# Mutating a minibinder against a Paenibacillus DsbA family oxidoreductase

Our target is a DsbA family oxidoreductase from Paenibacillus: MAQIKIVSDFVCPFCFLGEKTVEETFQPNEIEWIPFELRPEGSVPLDPNSAYVQQSMKQSVLPIAERLGIEIRLPDISPIPRTRLAHIGFYYAKEHGKGNDYFIAVFKAYWQQGRDISQSGVLAQVAEHIGLDTQAFLSALQDERYAKLHEEGLRQTDSVRAVPTFFVGDRVLQGIQSKESLELARDEDARKVASDPDASGAASCSIDGCGC

We start from this minibinder: QEEFEKEFLELFSEYFSLNNVFDEILEEMYEVYLEMKERGINLREFVELYRKVPEMDEEEMEELLEEMKELLRRN

Here is the predicted structure of the unmutated complex.
């Protein structure tokens, strides 16, 4: 039973930066990743050398990374990789109990190792590193079942304005969050569950009750 | 002019972290900003439009971008 759902994309620097705080606040089996694509097929490819990306890194991303003490480096890969294939691979990894390990490993492959995560070969090496069978993983990338799971997962993302977006109990937290913010949301949800045994299995409701 | 550039950059930083689902549209808005700045076009009307971004869904954001592009065409 997930205690947190996270709408996330591998090429979003705030998703990567926020990942450490999530690990410090929640156990792996409490986390449900919901893949999202910032630049899906059909959209204009994003150039990492564009004025937009360079200004975004300088103005927003690097100050946050410095405050958090997290190493991050914009890869010298043009265009910024599409992430659909990486997300399809996530559903295979999740089915094999490696979803959290896979999400973290792909983040690091891109933001710390500078690898092109649009490439099936790169993703297969990530999968092998975390203990998945390489041939089965490569086959899963072409298996319509996992692509369909990705499309179904995307239906949960219609209302988000930012990635990462966190769902904790009945709370929705859009954008990167501090450790304190996530801890407060987790602790509030835990108190509601403890005081209302039926709430642990029900759809999330407001803090005032279960009128859902 | 310098005051509007400062305000734009502050909003840019906020929007990049809190509205990045619309980053393709935000990129096009940034390109309009850069062209207006390079050509010396007054940024007041652009910044007035840019302030509206957090209130908008995707379709409204596309319409907003077209208004910003019209500022370029008008000058």

Every structure and effect you will meet is a model's prediction, untested by experiment.

## 1. D23→P

We begin in the binder's second helix with D23→P, and predicted affinity is far lower. The aspartate forms a salt bridge with target R39 and rests against target Y52; with proline, the binder cannot be placed reliably. Proline removes both the charge and a backbone NH, and either loss could matter. The starting design remains the current lead.

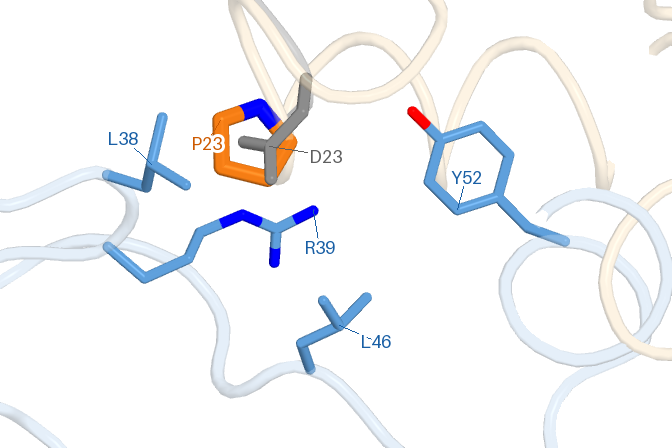
D23→P overlaid on the earlier pose near target R39 and Y52, with the old side chain gray, the new one orange and target residues blue. Each close-up shows one of several predicted models, with close polar atoms joined by dashes; the description keeps to bonds found in a majority of the models.

## 2. L9→E

Now take L9→E, in the first helix. Computed binding is essentially unchanged. Leucine only grazes target Q55 and Q59, and glutamate grazes just Q59, so there is presumably little to lose in this setting. We keep the leucine.

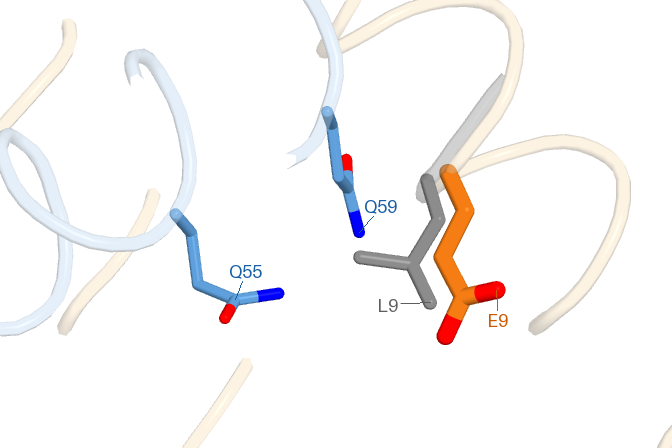
L9→E beside target Q55 and Q59.

## 3. N20→F

With N20→F, in the loop after the first helix, computed binding goes down sharply. Asparagine makes a backbone-to-backbone hydrogen bond with target R161, touches target A162 and bonds to the backbone of target V163. Phenylalanine merely leans on R161. Binder N19 picks up a backbone bond to V163, but that apparently cannot replace the asparagine's polar fit.

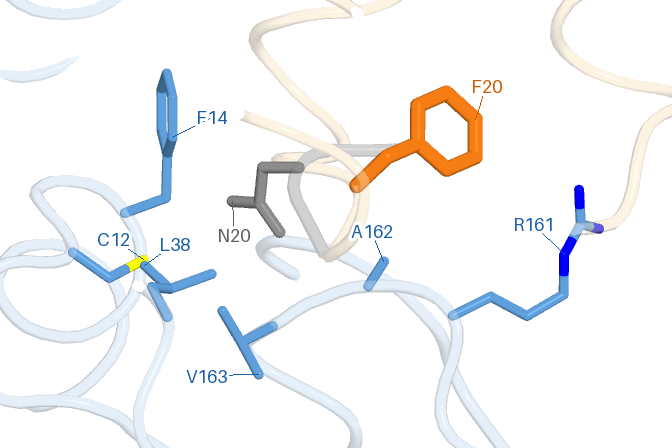
N20→F with target R161, A162 and V163.

## 4. Y30→R

Y30→R, in the second helix, gives a much lower predicted affinity. Tyrosine lies against A51, Y52 and Q55 on a target helix, whereas the arginine variant has no dependable binding arrangement. A flexible, charged chain is probably a poor substitute for a flat ring on this surface.

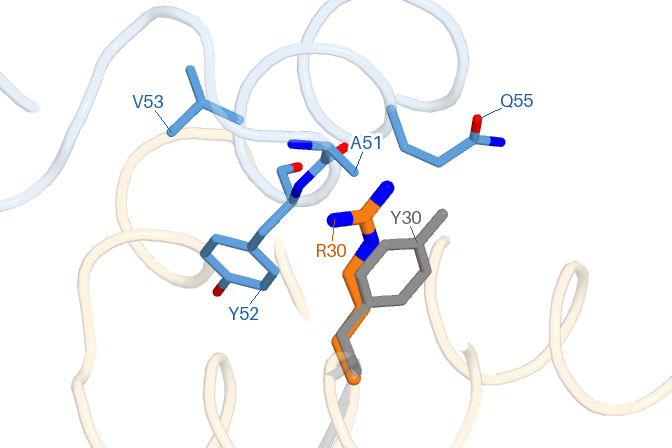
Y30→R overlaid on the earlier pose, with target A51, Y52 and Q55.

## 5. L26→Y

One helical turn back we have L26→Y, and computed binding goes down. Both side chains contact target Y52, but the binder shifts. Its L18 gains target P13 and V53, while its F16 loses target Y52 and S56. The bulkier ring may be pushing the binder out of a better seat.

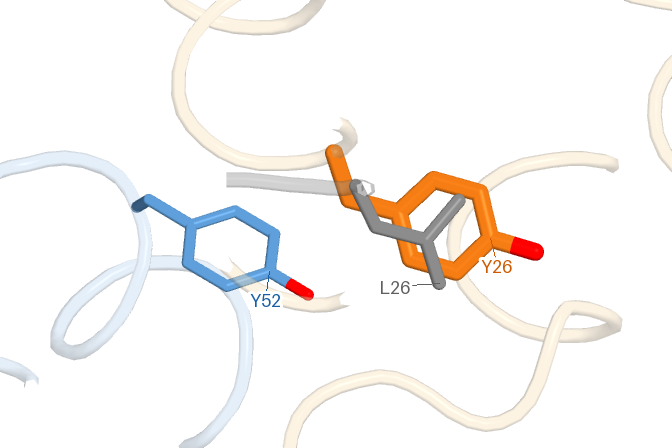
L26→Y next to target Y52.

## 6. V53→L

What about V53→L, in the binder's third helix? Predicted affinity is far lower. Valine hydrogen-bonds to target R161 through its backbone, and with leucine no trustworthy complex emerges. Leucine offers the same backbone atoms, so this contact alone doesn't explain the loss.

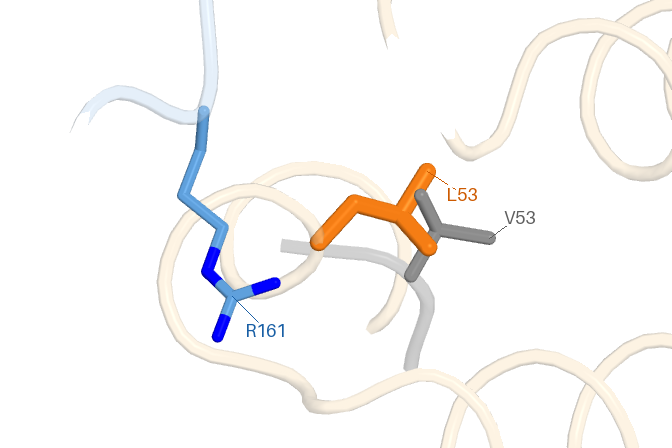
Binder mutation V53→L near target R161.

## 7. S13→A

Back in the first helix we have S13→A, and predicted affinity is higher. Serine sits against target Q59 and hydrogen-bonds to target S60; alanine only brushes them. Those lighter contacts don't account for the gain, though alanine's strong preference for helices may contribute. This variant becomes the current lead.

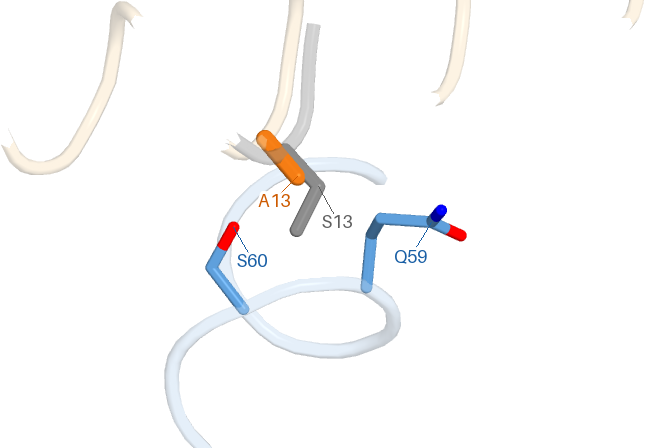
S13→A beside target Q59 and S60.

## 8. F12→N

Next door, F12→N leaves computed binding about level with the current lead. Phenylalanine covers target Y52, Q55 and S56. Asparagine instead hydrogen-bonds to S56, and binder E27 gains a bond to target S50. Polar contacts seem to offset the lost ring, but the mutation isn't kept.

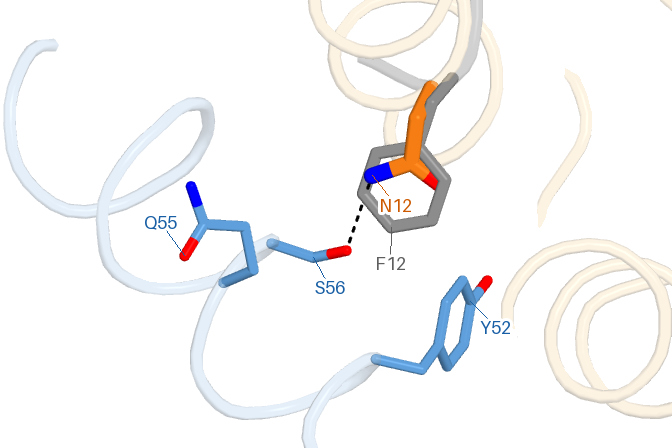
F12→N with target Y52, Q55 and S56.

## 9. D23→S

We return to the second helix for D23→S, and computed binding goes down steeply. In the current lead, aspartate pairs with the charge of target R39, bonds to it through the backbone, and both touches and hydrogen-bonds to target Y52. Serine manages only a hydrogen bond to R39. Small and neutral, it probably cannot serve both partners.

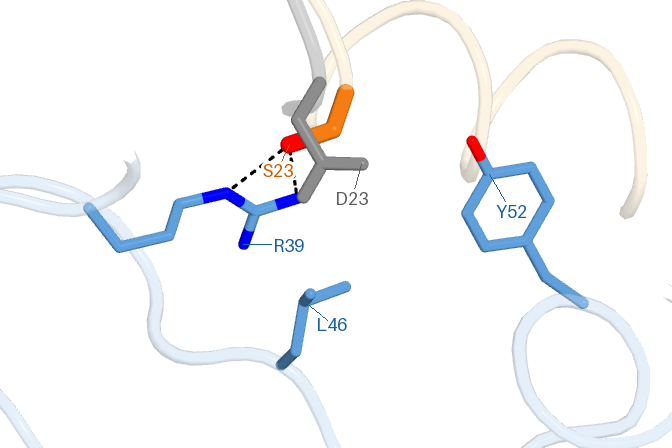
D23→S among target R39, L46 and Y52.

## 10. Y30→K

For Y30→K, farther along that helix, predicted affinity is much lower. The ring that meets target A51, Y52 and Q55 is gone, and the binder's placement becomes uncertain. Lysine thus echoes arginine, although we can't separate losing the ring from adding a positive charge.

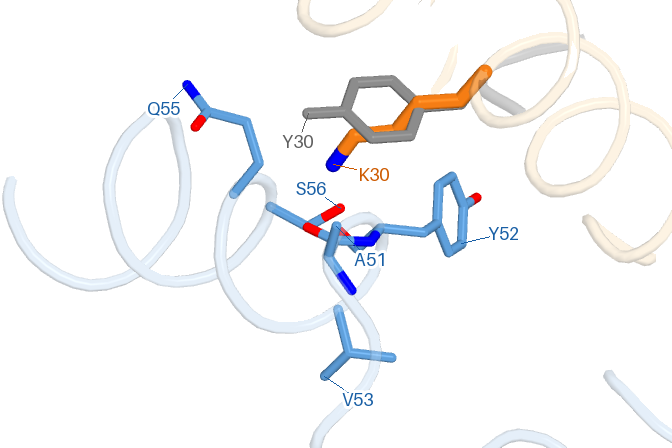
Y30→K overlaid on the earlier pose, with target A51, Y52 and Q55.

## 11. D23→V

D23→V puts a branched hydrophobic residue in the second helix, and predicted affinity is lower. Valine still touches target R39 and Y52, but without the polar bonds, and binder E27 also loses its salt bridge to R39. The penalty is milder than serine's, perhaps because valine preserves some packing.

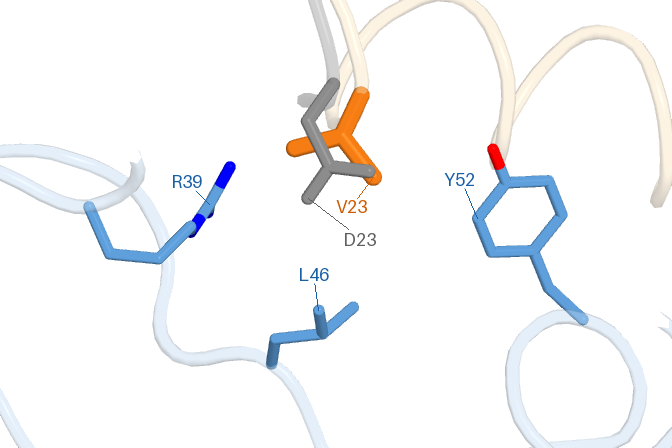
D23→V among target R39, L46 and Y52.

## 12. M56→D

Now consider M56→D, in the loop after the third helix. Computed binding goes down a long way. You might expect aspartate to pair with target R161, yet it only rests there, and methionine's backbone hydrogen bond to that arginine disappears. Binder S17 also trades target F14 for target I176, which suggests a wider, less favorable rearrangement.

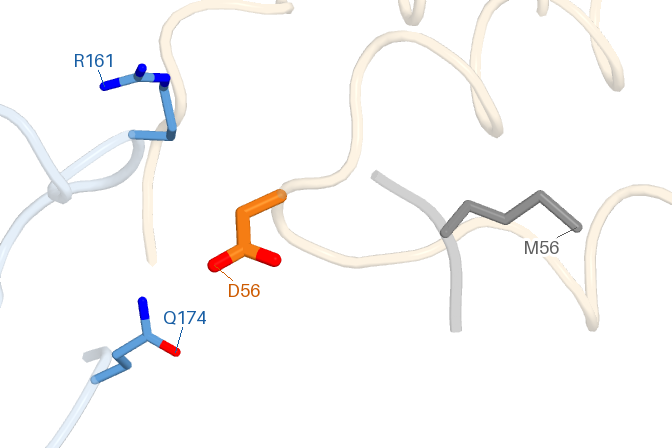
M56→D near target R161 and Q174, with the old binder overlaid on the new pose.

## 13. N19→Q

N19→Q lengthens a side chain at the end of the first helix by one methylene, and predicted affinity is far lower. Asparagine hydrogen-bonds to target R161; with glutamine, we get no convincing docked structure. Both carry an amide, so reach or local backbone preference may be the issue.

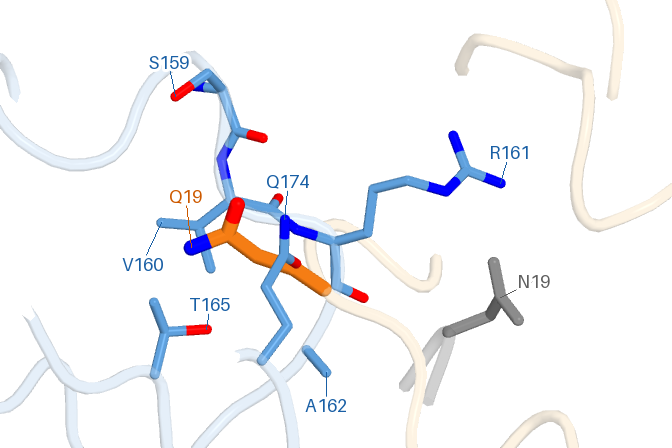
N19→Q overlaid on the earlier pose, near target V160, R161 and A162.

## 14. F16→M

With F16→M, in the first helix, computed binding goes up. Methionine meets the same target residues as phenylalanine: F14, Y52 and S56. Meanwhile, binder A13 settles against target S60, and binder D23 adds a backbone hydrogen bond to target Y52. A flexible hydrophobic chain may let the surfaces fit more closely. This variant, which retains S13→A, is now the current lead.

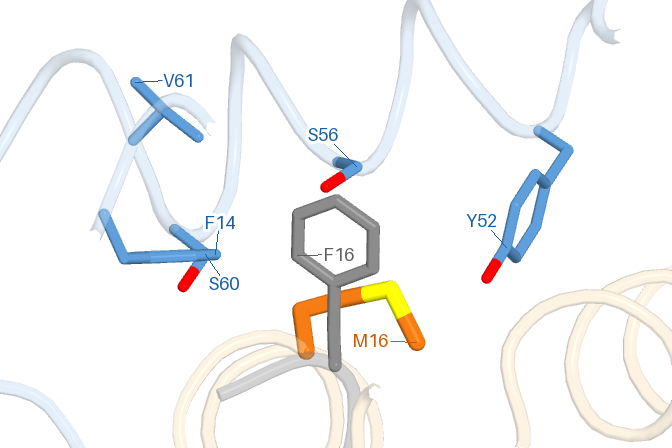
F16→M with target F14, Y52 and S56.

## 15. L9→E

Here is L9→E again, in a first helix that now carries A13 and M16. This time predicted affinity is lower. Leucine now sits firmly against target Q55, while glutamate only skims target Q59, and binder V53 loses its backbone bond to target R161. The mutation plausibly costs more because leucine has more contact to give up.

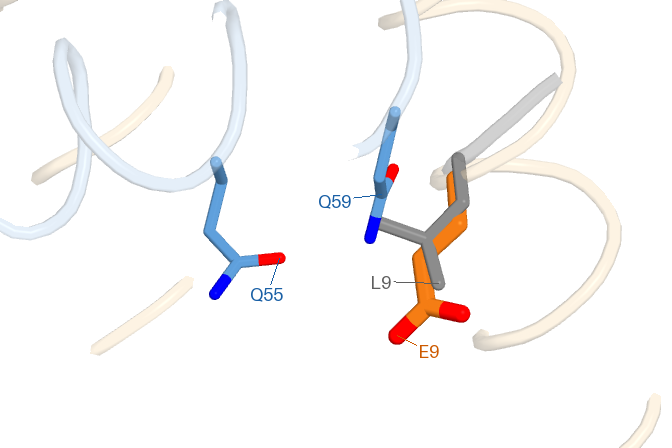
L9→E beside target Q55 and Q59.

## 16. D23→P

Put D23→P into the current lead's second helix, and computed binding goes down heavily. Proline makes only glancing contact with target L38, R39, L46 and Y52, without the aspartate's salt bridge or hydrogen bonds. Binder E24 also lets go of target R39, S43 and V44, so the damage appears to spread along the helix. We keep the aspartate.

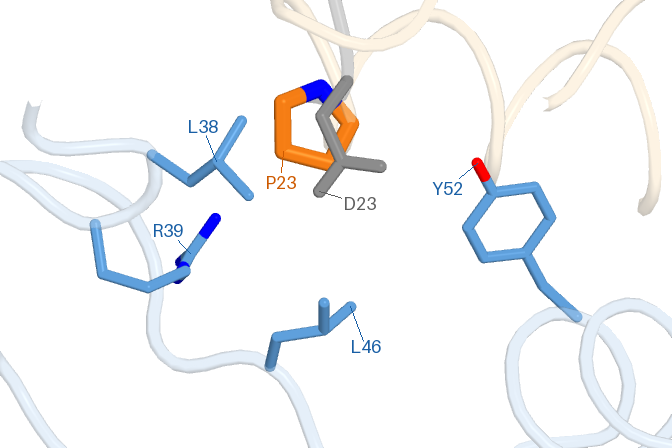
D23→P among target L38, R39, L46 and Y52.

## What this target wants from a binder

Our best design is S13→A/F16→M, with a predicted affinity far higher than at the start: QEEFEKEFLELFAEYMSLNNVFDEILEEMYEVYLEMKERGINLREFVELYRKVPEMDEEEMEELLEEMKELLRRN

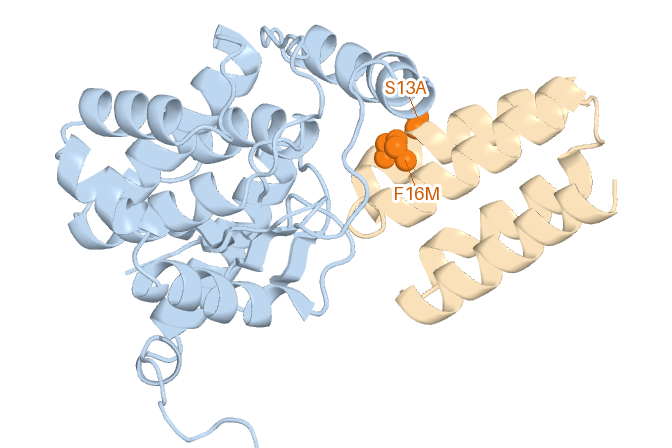
The final complex, with the target pale blue, the binder pale orange and the side chains of S13→A/F16→M as orange spheres.

So what do the predictions favor? In the binder's second helix, they favor aspartate at 23, engaging target R39 and Y52 with support from binder E24 and E27. Leucine at 26 and tyrosine at 30 are preferred over the replacements tried.

In the first helix, they favor a small alanine at 13, a flexible hydrophobic methionine at 16 and, alongside those, leucine at 9. Position 12 accepts either phenylalanine or asparagine.

Around target R161, they favor leaving the binder as it is. Its N20 and V21 pair with the target's backbone, while its V53, P54 and M56 offer backbone hydrogen bonds to the arginine.

The changes to avoid, by these predictions, are proline, serine or valine at 23, a positive residue at 30, an aromatic ring at 20 or 26, and aspartate at 56. Near target R161, even the conservative-looking binder mutations N19→Q and V53→L carry a large predicted cost.